# Antibody mutations against a TrmB N-terminal domain

A glutamate on a loop just past a helix was the landmark of this site, placing a negative charge between a polar helical face and a hydrophobic patch on the nearby strands. It belonged to the target, a transcription regulator TrmB N-terminal domain-containing protein from Halalkalicoccus. The binder was an antibody Fv. All structures and binding outcomes here were computed, and none were measured.

Target sequence: MNEKKEYMSNAGRKPRVTDDELIDTIRQLTDTNENIVVTTPEITDELPIAQRSVYDRLIKLNDEERVQKKKVGARAIVWWVNADE

Starting antibody: VH: QVQLVQSGAEVVKPGASVKVSCKASGYIIEIYITHWVRQAPGQGLEWIGSIFAVLGIINYAQKFQGRATLTVDTSISTAYMELSRLRSDDTAVYYCTRWVFSPTIRMWVWGKGTTVTVSS VL: DIVMTQTPLSLSVTPGQPASISCKSSQSLVSSYGNTYLSWYLQKPGQSPQSLIYKASNRASGVPDRFSGSGSGTDFTLKISRVEAEDVGVYYCGQSLHGTLTFGSGTKVEIK

In silico complex, binder last:
Amino acid sequence: MNEKKEYMSNAGRKPRVTDDELIDTIRQLTDTNENIVVTTPEITDELPIAQRSVYDRLIKLNDEERVQKKKVGARAIVWWVNADE
Amino acid sequence: QVQLVQSGAEVVKPGASVKVSCKASGYIIEIYITHWVRQAPGQGLEWIGSIFAVLGIINYAQKFQGRATLTVDTSISTAYMELSRLRSDDTAVYYCTRWVFSPTIRMWVWGKGTTVTVSS
Amino acid sequence: DIVMTQTPLSLSVTPGQPASISCKSSQSLVSSYGNTYLSWYLQKPGQSPQSLIYKASNRASGVPDRFSGSGSGTDFTLKISRVEAEDVGVYYCGQSLHGTLTFGSGTKVEIK
């Protein structure tokens, strides 16, 4: 089975959560000065995917400089997106 | 359960300083903004300032700039508000508050207040 | 530097009757994403303030549906469809958009 072929009847289907939807989730959660940053669990609470999948996606987006992160002690990572100019 | 537990009542003399504490439980204090608000007897709510310790962002209302100092001790999950050069019109109840947004709780959570009385 | 103007300053209501409180801000409270950062609080006698409404129209957790908020931009209204005895206290509006919390002067609600 060649898994490299795209299944055309599913070509119009998006992943359950796109990268843009993930970033928009962070922006909505940080749209006020009350939540300047968010944790992985907080992002996960707004999305229909597992926390491990959210975390892996956030790491990849951070490697691409689309999402910022900071480690807080030994216990947590906080995420945010920079505002557009 | 998100809770803010404040220190007990203080009676202080004019010209002195007071330091009010706000101990956070149920969350990591430095990654959320802590606001300080006061209320003089029979008066409304007056914002003092806010602190976001993880990024070092501290804001003060202009009226309190130079007299109020906001800090966080992350090792004991406690925010502090210190007010110096106290006057009789600083007599008030001092509150800490935080916005909570989770699937089950969407509200401002307030401490119970710390009464500070400035008495000559 | 946002000024919050709240009217009336006091209100005396017969139990079971509606009440309405107005709040006006000197600047728009609408964020770049279109959310309105106006909150309403109730301070019952001898207690801390408690949340009633956030983002202009959303009830905070545990708030009965007789409380509703409306408005956008600069003009806001809190309505209580049927005032009950436990609704006595001082109501505040407040903005949280621009890095400060700025409050209205309060509306004292009493039962007559």

Antibody residues are marked HC (heavy chain) or LC (light chain), and unmarked residues are the target's. Numbering runs sequentially along each chain.

In the starting model, the heavy chain touched the landmark Glu34 and reached across to Val72 and Val78, while CDR-L1 lay along the helix bearing Asp31. Each variant was compared with the baseline, the best design up to that point.

## LC L101Q

In the presence of LC L101Q, predicted binding appeared unaffected. The CDR-L3 leucine had only grazed Glu34, and glutamine found no stable contact. HC His35 lost its hydrogen bond to Glu34 at no evident cost. The starting design remained the baseline.

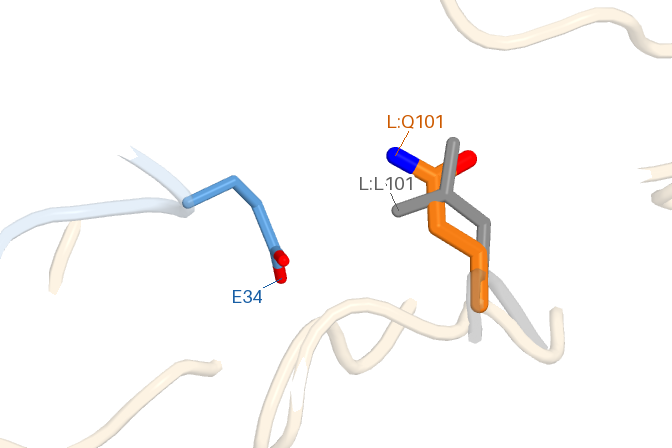
LC L101Q beside Glu34, with the old side chain in gray, the new one in orange and target residues in blue. Each close-up shows one of several predicted models, with close polar atoms joined by dashes; a bond that most other predictions lack is treated as absent in the text.

## HC I31R

Judged against the baseline, the HC I31R variant's predicted hold was far looser. The CDR-H1 isoleucine had rested on Val72 and Val78, whereas the arginine variant could not be placed reliably. A long, charged side chain probably suited this hydrophobic patch poorly, and isoleucine stayed.

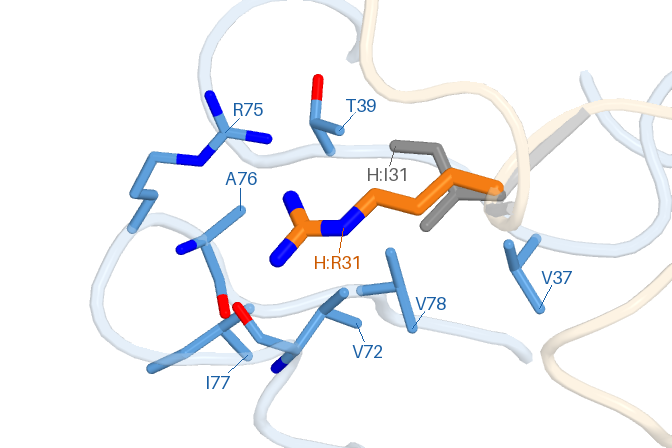
HC I31R laid onto the baseline pose, near Val37, Thr39, Val72 and Val78.

## HC I31F

The computed verdict on HC I31F was reduced binding. Phenylalanine kept the Val72 and Val78 contacts and added Thr39 and Ala76. Meanwhile, Glu34 left HC His35 for LC Tyr37 and LC Ser96. Touching more residues did not help, perhaps because the patch preferred a compact aliphatic group. Isoleucine was again retained.

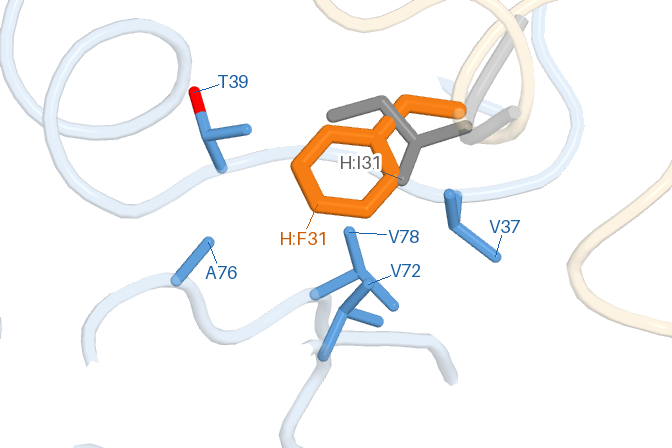
HC I31F among Val37, Thr39, Val72, Ala76 and Val78.

## LC L97Q

LC L97Q was predicted to be roughly equivalent to the baseline and was set aside. This CDR-L3 leucine had merely brushed Asn33, and glutamine made no lasting contact, so there was apparently little to lose.

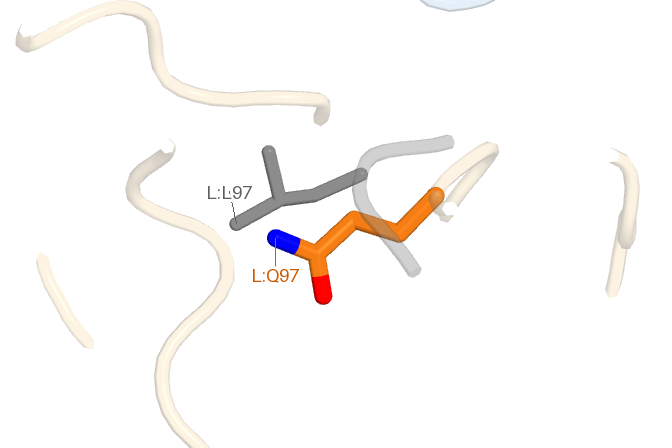
LC L97Q, with no target residue close enough to be drawn.

## LC G99L

With LC G99L introduced, binding was expected to stay about the same. Glycine had hardly reached Asn33 from CDR-L3, while leucine packed against Asn33 and Ile36. However, HC His35 let go of Glu34, and LC Asn35 lost its hydrogen bond to Asp31. Gains and losses may have cancelled, and the baseline stood.

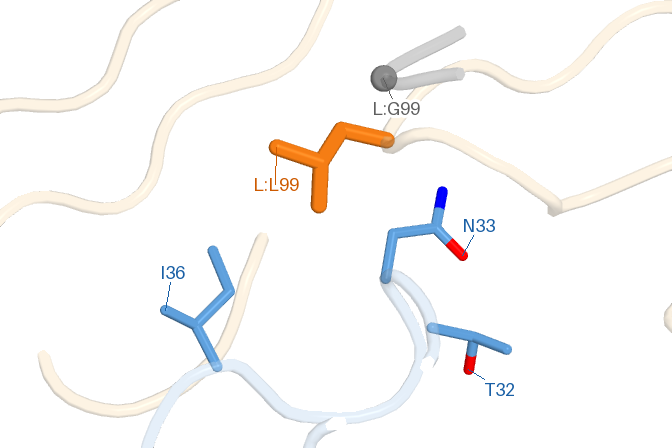
LC G99L beside Thr32, Asn33 and Ile36.

## LC L101I

The computation for LC L101I gave essentially unaltered binding. Like glutamine before it, isoleucine gave up the faint touch on Glu34, and HC His35 also stopped packing there. The position seemed peripheral, and leucine stayed.

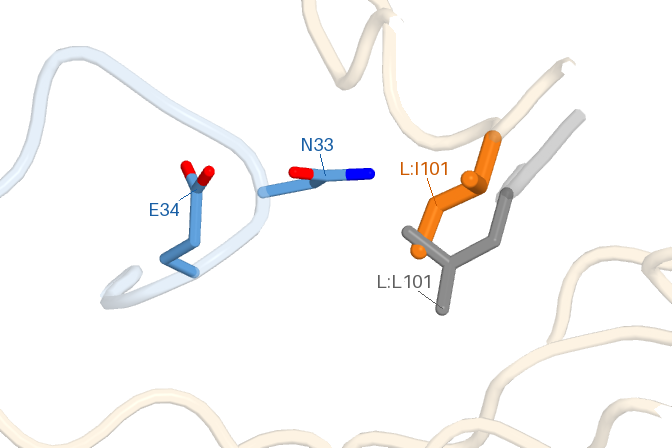
LC L101I near Asn33 and Glu34.

## LC Y37W

With LC Y37W present, modelled binding appeared unchanged. The CDR-L1 tyrosine had hydrogen-bonded to Asp31 and packed on Asp31 and Thr32. Tryptophan, whose ring NH is also a donor, kept a bond to Asp31 but packed only on Thr32. The larger ring was not adopted.

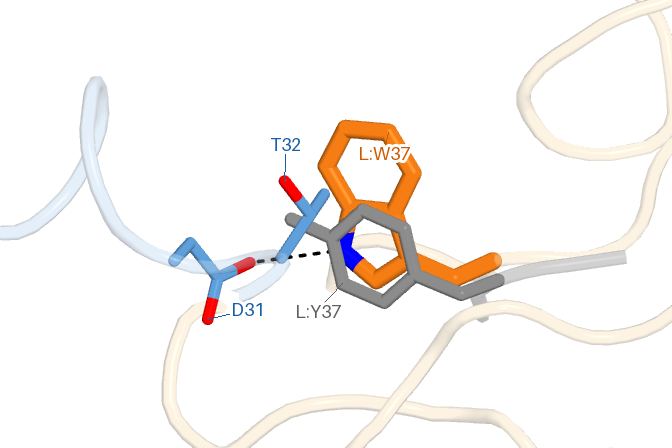
LC Y37W against Asp31 and Thr32.

## LC Y33Q

Relative to the baseline, the LC Y33Q variant's predicted grip was neither firmer nor looser. Glutamine preserved this CDR-L1 tyrosine's packing on Arg27, Gln28 and Asp31, suggesting that a ring was unnecessary here. Hydrogen bonds involving backbone atoms appeared between the glutamine and Gln28, and between LC Ser96 and Thr32. Glu34 again traded HC His35 for LC Tyr37 and LC Ser96. The mutation was not kept.

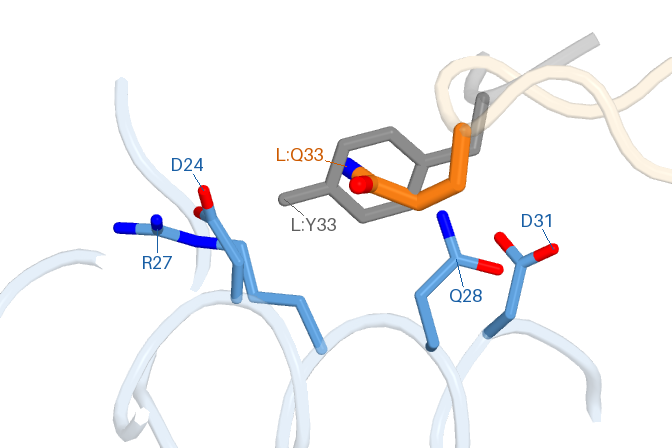
LC Y33Q along Asp24, Arg27, Gln28 and Asp31.

## LC Y37F

The predicted verdict on LC Y37F was improved binding, and it became the baseline. Removing the hydroxyl ended the hydrogen bond to Asp31 but preserved packing on Asp31 and Thr32. The bonds made by tyrosine and tryptophan may not have repaid the cost of taking polar groups out of water. Glu34 also switched from HC His35 to LC Ser96, although that switch had already occurred in variants that gained nothing.

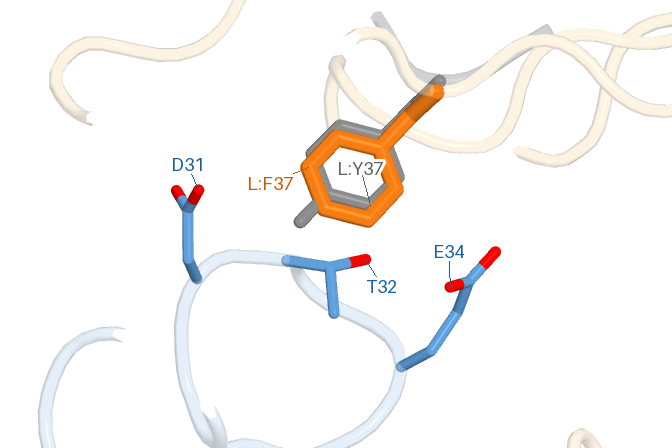
LC Y37F beside Asp31, Thr32 and Glu34.

## HC W99F

Against the LC Y37F baseline, HC W99F was predicted to bind worse and was dropped. The CDR-H3 tryptophan had packed on Glu34, while the smaller phenylalanine packed on Asn33 instead. In this setting, the new contact apparently did not make up for the old one.

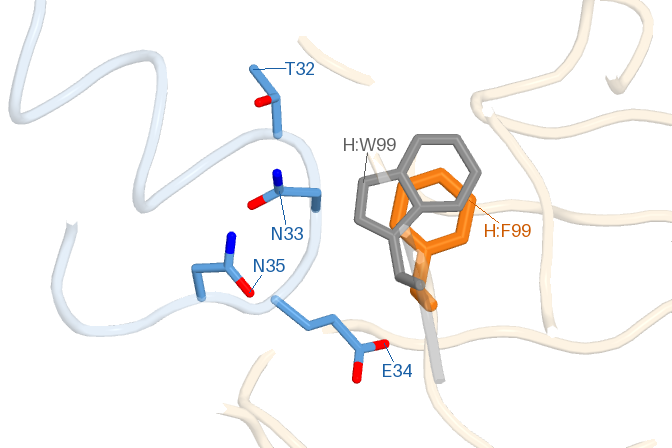
HC W99F near Thr32, Asn33, Glu34 and Asn35.

## HC Y32L

With HC Y32L introduced, binding was expected to weaken sharply. This CDR-H1 tyrosine had both packed on Glu42 and hydrogen-bonded to it. Leucine, shorter and lacking a donor, held no steady contact, and HC Val54 shifted its packing from Lys70 to Val72. The tyrosine probably served as an anchor, and it was retained.

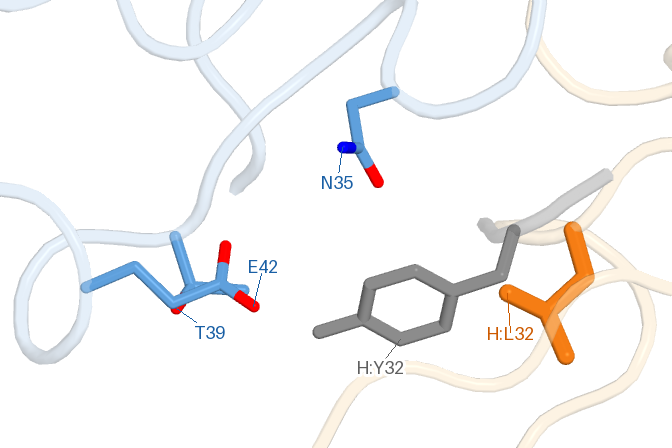
HC Y32L near Asn35, Thr39 and Glu42.

## HC F101K

Weaker binding was computed for HC F101K, so phenylalanine stayed. Both side chains only skimmed Leu29 and Glu46 from CDR-H3, and lysine formed no salt bridge with the glutamate. The contacts did not explain the decline.

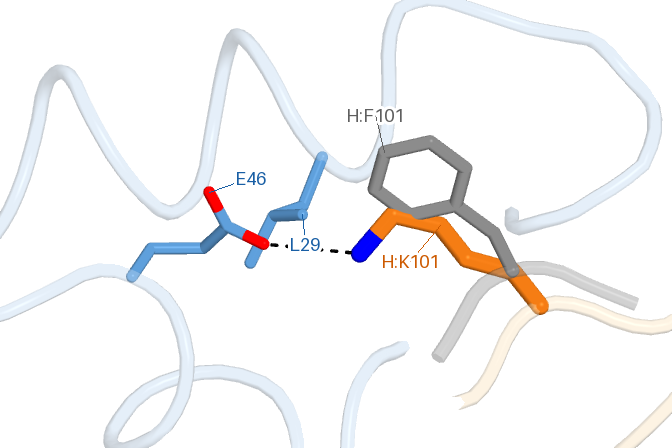
HC F101K near Leu29 and Glu46.

## HC F52L

In the presence of HC F52L, predicted binding appeared enhanced. The CDR-H2 phenylalanine had covered Ile36 and Val37. Leucine kept only Ile36, but HC Leu55 now packed on Val37 and HC Ile57 on Ile36. The smaller side chain may have let its neighbours settle onto this hydrophobic stretch. It joined LC Y37F in the baseline.

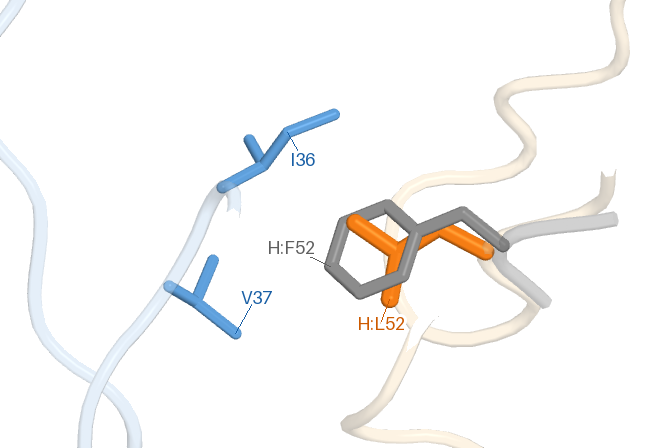
HC F52L against Ile36 and Val37.

## HC G56N

Compared with that baseline, the HC G56N variant's modelled hold was about as firm. Neither glycine nor asparagine engaged the target consistently from this CDR-H2 position, and glycine was retained.

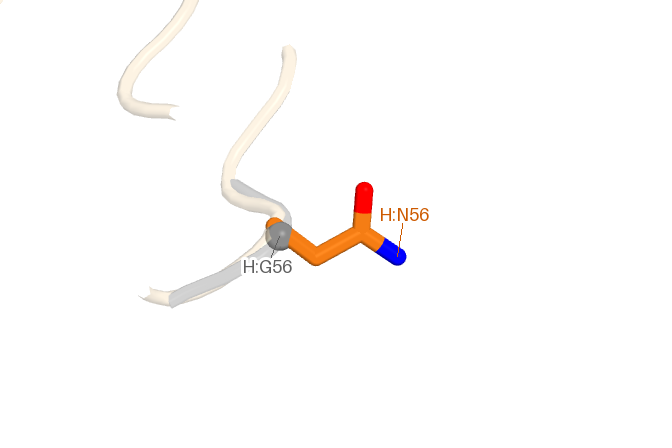
HC G56N, with no target residue near enough to be drawn.

## HC W99F with HC Leu52 in place

The computed verdict on HC W99F was now improved binding, and it was carried forward. Tryptophan had packed on Glu34 and hydrogen-bonded to it. Phenylalanine gave up the bond but this time packed on both Asn33 and Glu34. HC Phe101 settled on Thr32 and Asn33, and HC Ile31 gained a backbone hydrogen bond to Asn35. Packing was lost between HC Tyr32 and Glu42, HC Ile33 and Ile36, and HC Pro103 and Asp45.

Only HC F52L distinguished this background from the earlier one, suggesting that it allowed a fit in which the smaller ring could keep hold of Glu34.

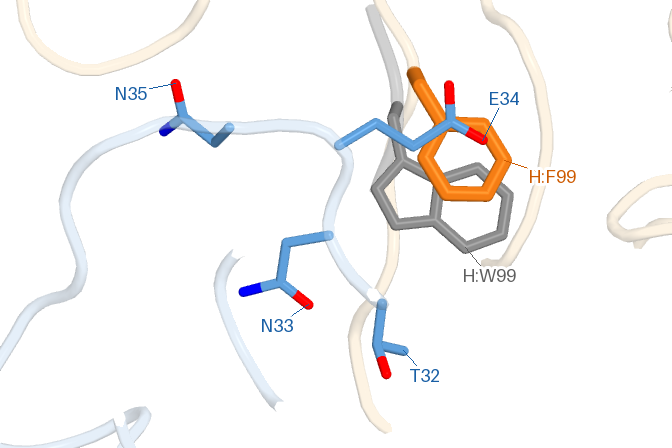
HC W99F in the HC Leu52 background, near Thr32, Asn33, Glu34 and Asn35.

## LC K55P

LC K55P came out about level with the baseline in predicted binding and was not adopted. The CDR-L2 lysine had formed a salt bridge with Glu34, packed on Thr32 and hydrogen-bonded to its backbone. Proline did none of this. HC Phe101 also left Thr32, and LC Asn35 lost its bond to Asp31. New packing may have compensated: HC Ile33 on Ile36, HC Val54 on Val78 and HC Trp108 on Glu34.

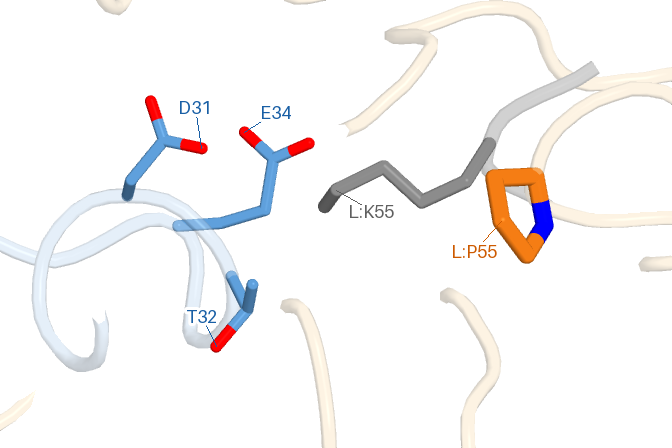
LC K55P near Asp31, Thr32 and Glu34.

## The final design

The best design combined LC Y37F, HC F52L and HC W99F. It was predicted to bind far better than the starting antibody, with a confidently modelled interface.

Final antibody: VH: QVQLVQSGAEVVKPGASVKVSCKASGYIIEIYITHWVRQAPGQGLEWIGSILAVLGIINYAQKFQGRATLTVDTSISTAYMELSRLRSDDTAVYYCTRFVFSPTIRMWVWGKGTTVTVSS VL: DIVMTQTPLSLSVTPGQPASISCKSSQSLVSSYGNTFLSWYLQKPGQSPQSLIYKASNRASGVPDRFSGSGSGTDFTLKISRVEAEDVGVYYCGQSLHGTLTFGSGTKVEIK

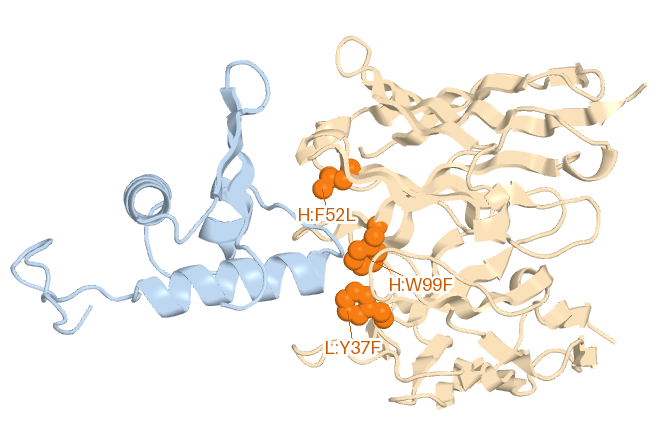
The whole final complex, with the target in pale blue, the antibody in pale orange and the mutated side chains as orange spheres.

## What the target wanted

The predictions favored compact aliphatic side chains on the hydrophobic surface: HC Ile31 on Val72 and Val78, and HC Leu52 on Ile36, with HC Val54 and HC Leu55 covering Val37. They also favored tyrosine at HC 32, where it could hydrogen-bond to Glu42.

From Asp31 to Glu34, the models preferred phenylalanine at LC 37, HC 101 and HC 99, the last only once HC Leu52 was present. Polar partners surrounded these rings, with LC Ser31 and LC Asn35 bonding to Asp31, and LC Ser96 and LC Lys55 to Glu34. The lysine proved replaceable, as did LC Tyr33 on the helix.

The predictions argued most strongly against arginine at HC 31 and leucine at HC 32, and also against phenylalanine at HC 31 and lysine at HC 101. The mutations tried in CDR-L3 and at HC 56 made little difference. Overall, modest trimming of aromatic side chains already at the interface was favored over adding bulk or charge.